Side-chain swaps in a minibinder against an archaeal protein

A tryptophan near the end of the target chain stood out at this binding site, its broad ring surrounded by side chains from two binder helices. The target was an archaeal polymerase/histidinol phosphatase N-terminal domain-containing protein, possibly a single domain of it, and its partner was a 68-residue minibinder. All structures here were computed, and effects on binding were judged from those models rather than measured.

Target sequence: MKLDLHIHSNHSRDASGSPKDILRLCRMVGLDGFAITDHNAIEGSLEAFSAAKAEGAIVVRGVEVSSSEGHVLAFGVGELIPRGLTAAETIEKIHAAGGVCVAAHPKRFPSGVGLELAKTGKFDGIEVINSGSSRRSNRLARKVAEEKGFAVTAGSDAHALEQVGRAYTIVDTVGSEDDVIEAIRKGSTRAGGRSRTSVEGVRYSWETLVEWLRGDFRRL

Starting binder sequence: MTKLERMIEIAFDLMGRLEYFMANPIDEEHPDDDYLESIFDMAELIKDAPYYPHFADILFEEYDKLVQ

Predicted complex (target, then binder):
Amino acid sequence: MKLDLHIHSNHSRDASGSPKDILRLCRMVGLDGFAITDHNAIEGSLEAFSAAKAEGAIVVRGVEVSSSEGHVLAFGVGELIPRGLTAAETIEKIHAAGGVCVAAHPKRFPSGVGLELAKTGKFDGIEVINSGSSRRSNRLARKVAEEKGFAVTAGSDAHALEQVGRAYTIVDTVGSEDDVIEAIRKGSTRAGGRSRTSVEGVRYSWETLVEWLRGDFRRL
Amino acid sequence: MTKLERMIEIAFDLMGRLEYFMANPIDEEHPDDDYLESIFDMAELIKDAPYYPHFADILFEEYDKLVQ
Repeated sequence: MKLDLHIHSNHSRDASGSPKDILRLCRMVGLDGFAITDHNAIEGSLEAFSAAKAEGAIVVRGVEVSSSEGHVLAFGVGELIPRGLTAAETIEKIHAAGGVCVAAHPKRFPSGVGLELAKTGKFDGIEVINSGSSRRSNRLARKVAEEKGFAVTAGSDAHALEQVGRAYTIVDTVGSEDDVIEAIRKGSTRAGGRSRTSVEGVRYSWETLVEWLRGDFRRL
Repeated sequence: MTKLERMIEIAFDLMGRLEYFMANPIDEEHPDDDYLESIFDMAELIKDAPYYPHFADILFEEYDKLVQ
């Protein structure tokens, strides 16, 4: 079964897809499930989770938490994890809430925790394919997972609906959120999908620079 | 020069570098060009620098390394 475990909804400042549209799109793109992992927000994730039964999709609750050292993915949490704590404190809070934590795109600068902290932190897994990250960055993250025997996850890091399902975590048997969480704890997941291409990276960086110049001129 | 003025100059320089790469076809067999990856990282810093002012200082340090 294929689950995209890294999607941003319109509950993230920089993303446009509604939780309802992501849920409907899931089947159309060949996914069996997904996690909405909005920046420091759980409302989109909980909305999709509550609606999942009616649509026949496996929805995993999630959030992308901004720690002081980089982004941490929390899965299987029903409450918001505080932002701005250290990675170690963030991991402790996620575990105390009954969830699992994954080092999000650890090589991606500056938002990733870095490969050293990904190795030494008490993460349950490492995101080894992020479709917003280059092939090189994903390859380096996978080397860490292999060296340490960490569980692997993958996700599209989609900020628009057309990006959903570009990468996915593979789990053999899934009936619910709990099966996905247990697969991460046991290290029985696999990663599939693709990295960002150089052309996609150039286009994204171009659009980012243009938008910043337009937006910051207005604010400044 | 203010931080904002320097950020604007760097942003325009990085845009010109990205335009060059788009006009000169990127070889898919070498997608992990270290120079191009540095430009991508700087675009990420510019995105968030207005919200996290210390990112502007990091951006300036990395840009100085890139152009020298």

That tryptophan, Trp212, belonged to a target helix that also presented Val202, Ser205, Trp206, Leu209, Val210 and Leu213. The binder's first two helices lay along this mostly nonpolar surface. The second also reached a polar patch around the target's Ser134 and Arg136 and, together with the third, a target loop bearing Phe109 and Pro110. Each trial altered the running best, initially the starting design, and was compared with it.

Trial 1 combined M15I in the first helix with Y52E in a loop, and the pair was predicted to improve binding. Met15 had touched the target's Trp206, Leu209 and Val210. The shorter, branched Ile15 kept Leu209 and Val210, while the binder's Glu19 gained a hydrogen bond to Trp206 and its Leu14 and Phe21 joined the interface. Position 52 had no steady target contact before or after. Neither swap could be credited alone, and both were carried forward.

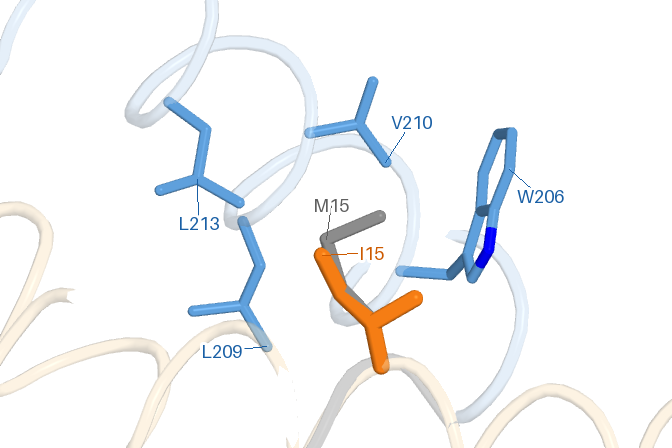
M15I beside Trp206, Leu209 and Val210, with the old side chain in gray, the new one in orange and target residues in blue. In every panel, a dashed line is a polar contact in that particular model; the text goes by what most predictions agree on, which may be fewer bonds.

Trial 2 made A43K in the second helix, which was predicted to impair binding severely. Ala43 had nestled against the target's Ser205 and Leu209. Lysine instead met Tyr204 and Thr208 and formed a salt bridge with Glu211. That pairing apparently could not pay for putting a long, charged side chain where the helices approached closely, and alanine stayed.

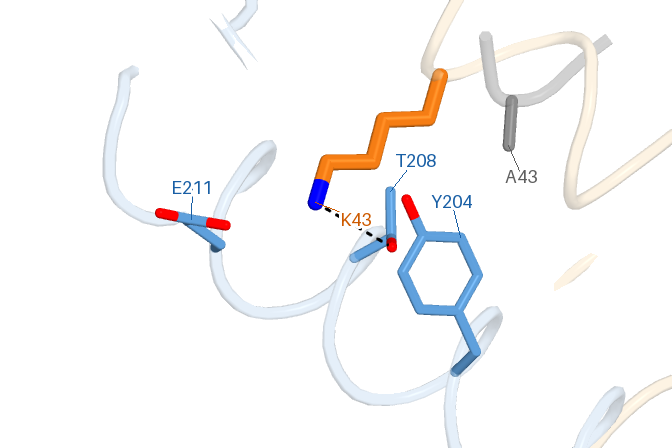
A43K near target Tyr204, Thr208 and Glu211, with the old binder laid onto the new pose.

In trial 3, E37T in the second helix left predicted binding about the same. Glu37 had hydrogen-bonded to the target's Ser134, whereas the shorter threonine found no lasting partner. The bond seemed to be worth little, as is common when water can satisfy the same polar groups. The running best was unchanged.

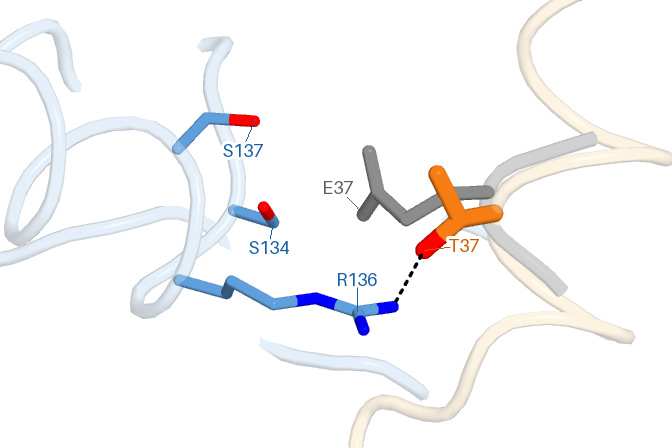
E37T with target Ser134, Arg136 and Ser137.

Trial 4, A43R, was predicted to impair binding greatly and was set aside. Arginine retained alanine's contacts with the target's Ser205 and Leu209, reached Tyr204 and Thr208, and formed a salt bridge with Asp14. However, the binder shifted, and its Ile46 lost both its contact with Leu209 and its backbone hydrogen bond to Trp212. As with lysine, the likely problem was too little room.

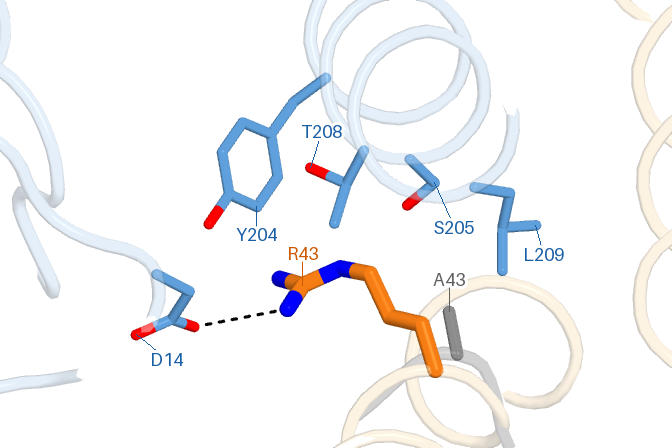
A43R among target Asp14, Tyr204, Ser205, Thr208 and Leu209, with the old binder overlaid on the new pose.

The E37Q swap of trial 5 made no appreciable difference to predicted binding and was not kept. Glutamine has roughly glutamate's shape without its charge, and it only grazed the target's Ser134 where glutamate had made a hydrogen bond. A negative charge at this position therefore appeared dispensable.

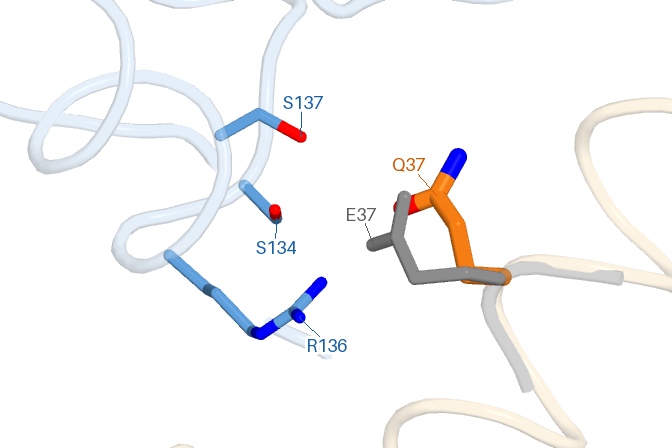
E37Q next to target Ser134, Arg136 and Ser137.

Trial 6 introduced F40M in the second helix, and predicted binding held level. Phe40 had covered the target's Gly201, Val202 and Ser205. Methionine kept Gly201 and Ser205 and traded Val202 for Arg196. Glycine leaves a shallow hollow on a helix, and a flexible nonpolar chain seemed to cover this one about as well as a ring. Phe40 remained.

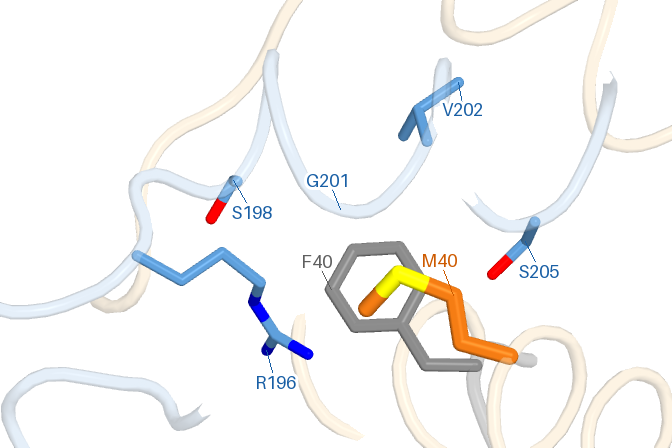
F40M against target Arg196, Gly201, Val202 and Ser205.

With E37D in trial 7, modelled binding again changed little. Aspartate preserved the charge on a shorter side chain, replacing the hydrogen bond to the target's Ser134 with glancing contacts to Ser134, Arg136 and Ser137. Among the polar residues tried, neither length nor charge seemed to matter much here, and Glu37 was retained.

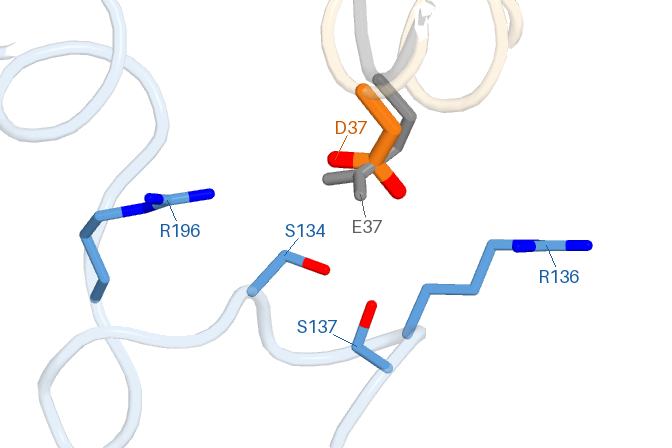
E37D near target Ser134, Arg136, Ser137 and Arg196.

Trial 8 paired F40T with A43H, a combination predicted to impair binding drastically. Phe40 and Ala43 had both rested on the target helix around Ser205, but the variant could not be placed reliably, so its contacts could not be read. Crowding by histidine would fit the other results at position 43, although shrinking Phe40 may also have contributed. Both swaps were discarded.

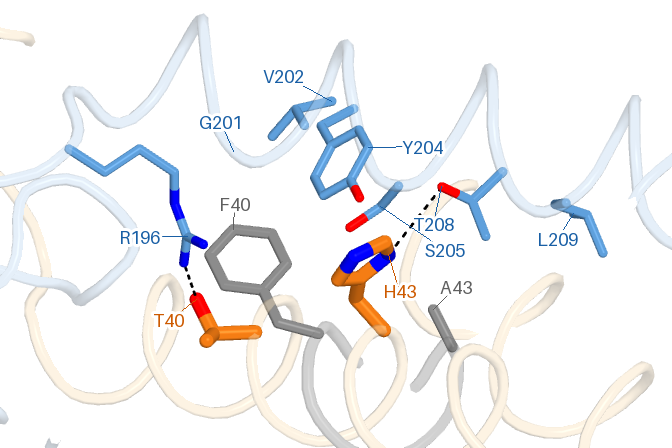
F40T and A43H with target Gly201, Val202, Ser205 and Leu209.

In trial 9, D33F in the second helix was predicted to improve binding greatly. Asp33 had made no steady contact, whereas phenylalanine lay against the target's Arg136 and Ser198. The binder's Glu28 also gained contact with Ser134 and a hydrogen bond to the backbone of Arg136. An aromatic ring can rest along arginine's hydrocarbon stem or flat charged tip, which may explain why it suited this polar patch better than an acid did. This design became the running best.

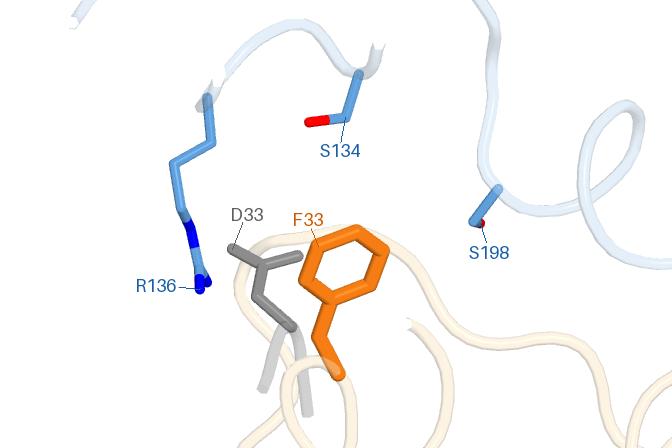
D33F beside target Ser134, Arg136 and Ser198.

Trial 10 placed E28L in the loop after the first helix and was predicted to impair binding. Glu28 had touched the target's Ser134 and Arg135 and hydrogen-bonded to the backbone of Arg135 and Arg136, while its own backbone bonded to Arg136. Leucine kept only a contact with Arg135. Losing these polar ties probably loosened the loop's hold, and the swap was dropped.

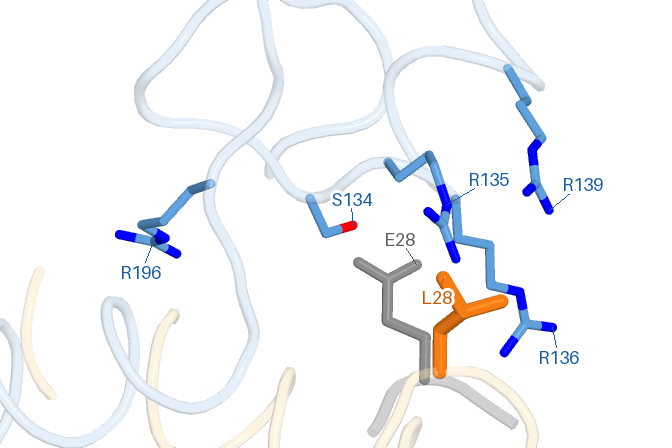
E28L facing target Ser134, Arg135 and Arg136.

E28D, in trial 11, was predicted to leave binding much as it was. Aspartate lost glutamate's side-chain contacts but, unlike leucine, preserved the bond from its own backbone to the target's Arg136. That bond, or simply an acid near several arginines, may thus have mattered more than the side-chain hydrogen bonds. Glu28 stayed in place.

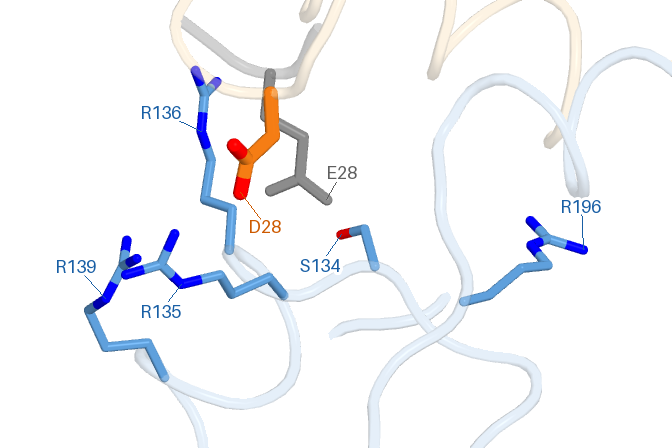
E28D near target Arg135, Arg136 and Arg139.

Trial 12 tested F33S, which was predicted to impair binding. Serine lost the ring's contacts with the target's Arg136 and Ser198 and made no steady ones of its own. New salt bridges elsewhere, from the binder's Glu28 to Arg135 and its Glu37 to Arg196, did not make up the difference. This suggested that the ring itself was useful, beyond any benefit from removing aspartate, and Phe33 was kept.

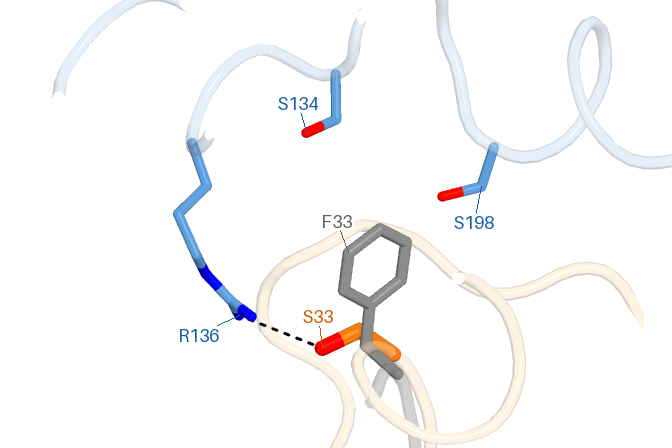
F33S with target Ser134, Arg136 and Ser198.

Predicted binding was essentially unmoved by I15Y in trial 13. Tyrosine kept isoleucine's contact with the target's Val210 but exchanged Leu209 for Trp206. Nearby, the binder's Ile8 parted from Leu213, its Leu14 from Leu209, and its Glu19 no longer hydrogen-bonded to Trp206. The larger ring seemed to redistribute contacts without net benefit, so the running best stood.

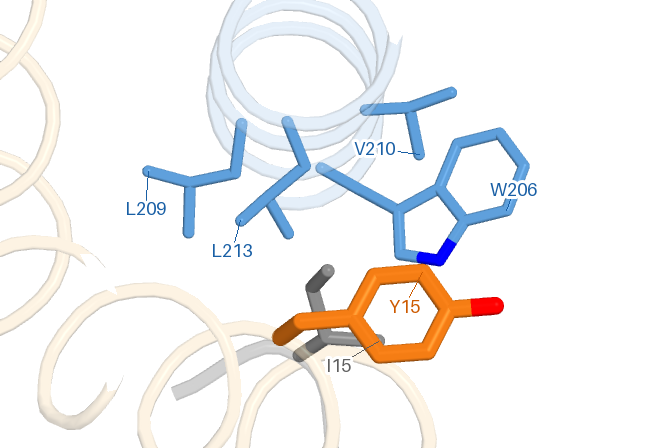
I15Y against target Trp206, Leu209, Val210 and Leu213.

Trial 14 restored the starting residue with I15M, and the predicted effect on binding was neutral. Methionine reached the target's Trp206 as well as Leu209 and Val210, while the binder's Leu14 lost touch with Leu209. This hinted that Y52E had contributed in trial 1, although the design had since changed and the contacts did not explain such an effect. Ile15 was retained.

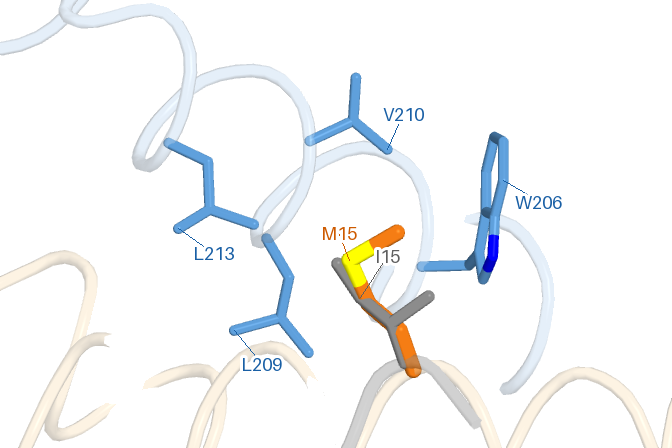
I15M beside target Trp206, Leu209 and Val210.

In trial 15, L45M in the second helix was predicted to improve binding. In the running best, Leu45 had touched only the target's Pro110, whereas methionine spanned Phe109 and Pro110. Its unbranched chain and polarizable sulfur plausibly fitted these rings better. The binder's Ile58 also reached Pro110, and its Glu52 gained a hydrogen bond to the target's Ser66. Met45 was carried forward.

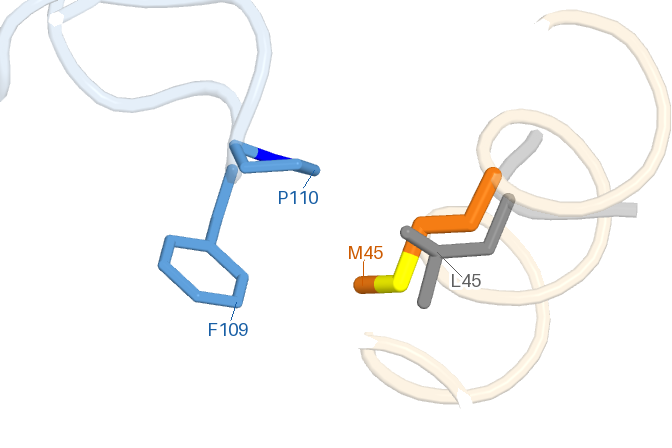
L45M at target Phe109 and Pro110.

Trial 16 put L4E near the start of the first helix, with little consequence for predicted binding. Leu4 had leaned on the target's Trp212, and glutamate made no stable contact. The loss may have been tolerated because other binder residues, including Met7, Ile8 and Ile46, also lay against that ring. The swap was not adopted.

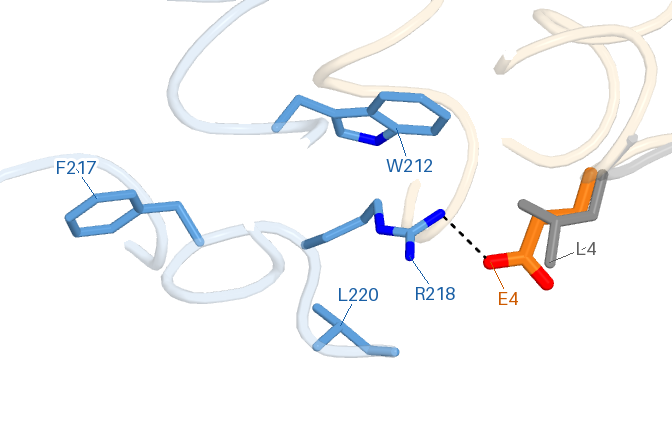
L4E near target Trp212, Phe217, Arg218 and Leu220.

In trial 17, M22Y in the first helix was predicted neither to improve nor to impair binding. Met22 had touched the target's Val202 and Trp206, while tyrosine met only Val202. The binder's Glu28 gained a salt bridge to the target's Arg139 but lost its contact with Ser134 and its bond to the Arg135 backbone. The ring offered no evident advantage, and Met22 remained.

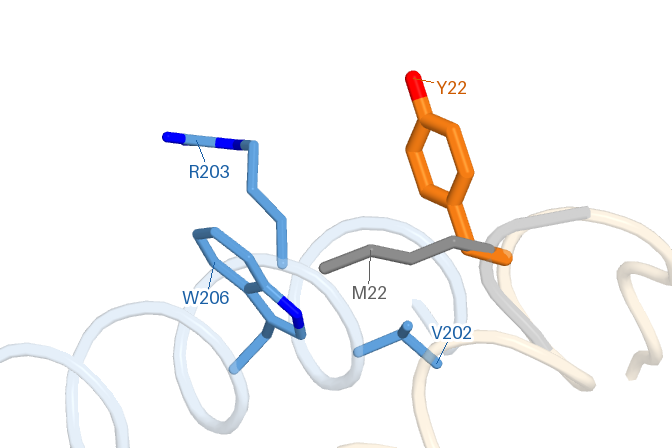
M22Y with target Val202, Arg203 and Trp206.

The best design overall was that of trial 15, carrying M15I, D33F, L45M and Y52E. It was predicted to bind far better than the start, and its interface was modelled with confidence.

Final binder sequence: MTKLERMIEIAFDLIGRLEYFMANPIDEEHPDFDYLESIFDMAEMIKDAPYEPHFADILFEEYDKLVQ

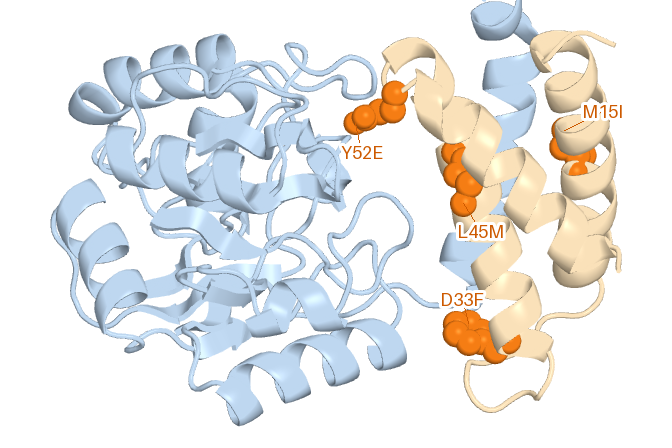
The whole final complex, with the target in pale blue, the binder in pale orange and side chains that differ from the start as orange spheres.

Taken together, the predictions favored a binder with a nonpolar face along the target helix from Val202 to Leu213, supplied here by residues including Ile8, Ala11, Ile15, Leu18, Phe40 and Ile46. Within that face they favored a small side chain, alanine, at position 43, while positions 15, 22 and 40 accepted the other sizeable hydrophobic or aromatic residues tried. On the flanks they favored an aromatic ring at binder position 33 against the target's Arg136 and Ser198, an acid at 28 beside Arg135 and Arg136, and methionine at 45 over Phe109 and Pro110. The binder's Glu52 ended up paired with the target's Ser66 and Arg83, though it was never tested alone, and positions 4 and 37 were tolerant. The choices to avoid, by these predictions, were long charged residues at 43, threonine at 40 combined with histidine at 43, leucine at 28 and small polar residues at 33, even when such a swap brought a new salt bridge.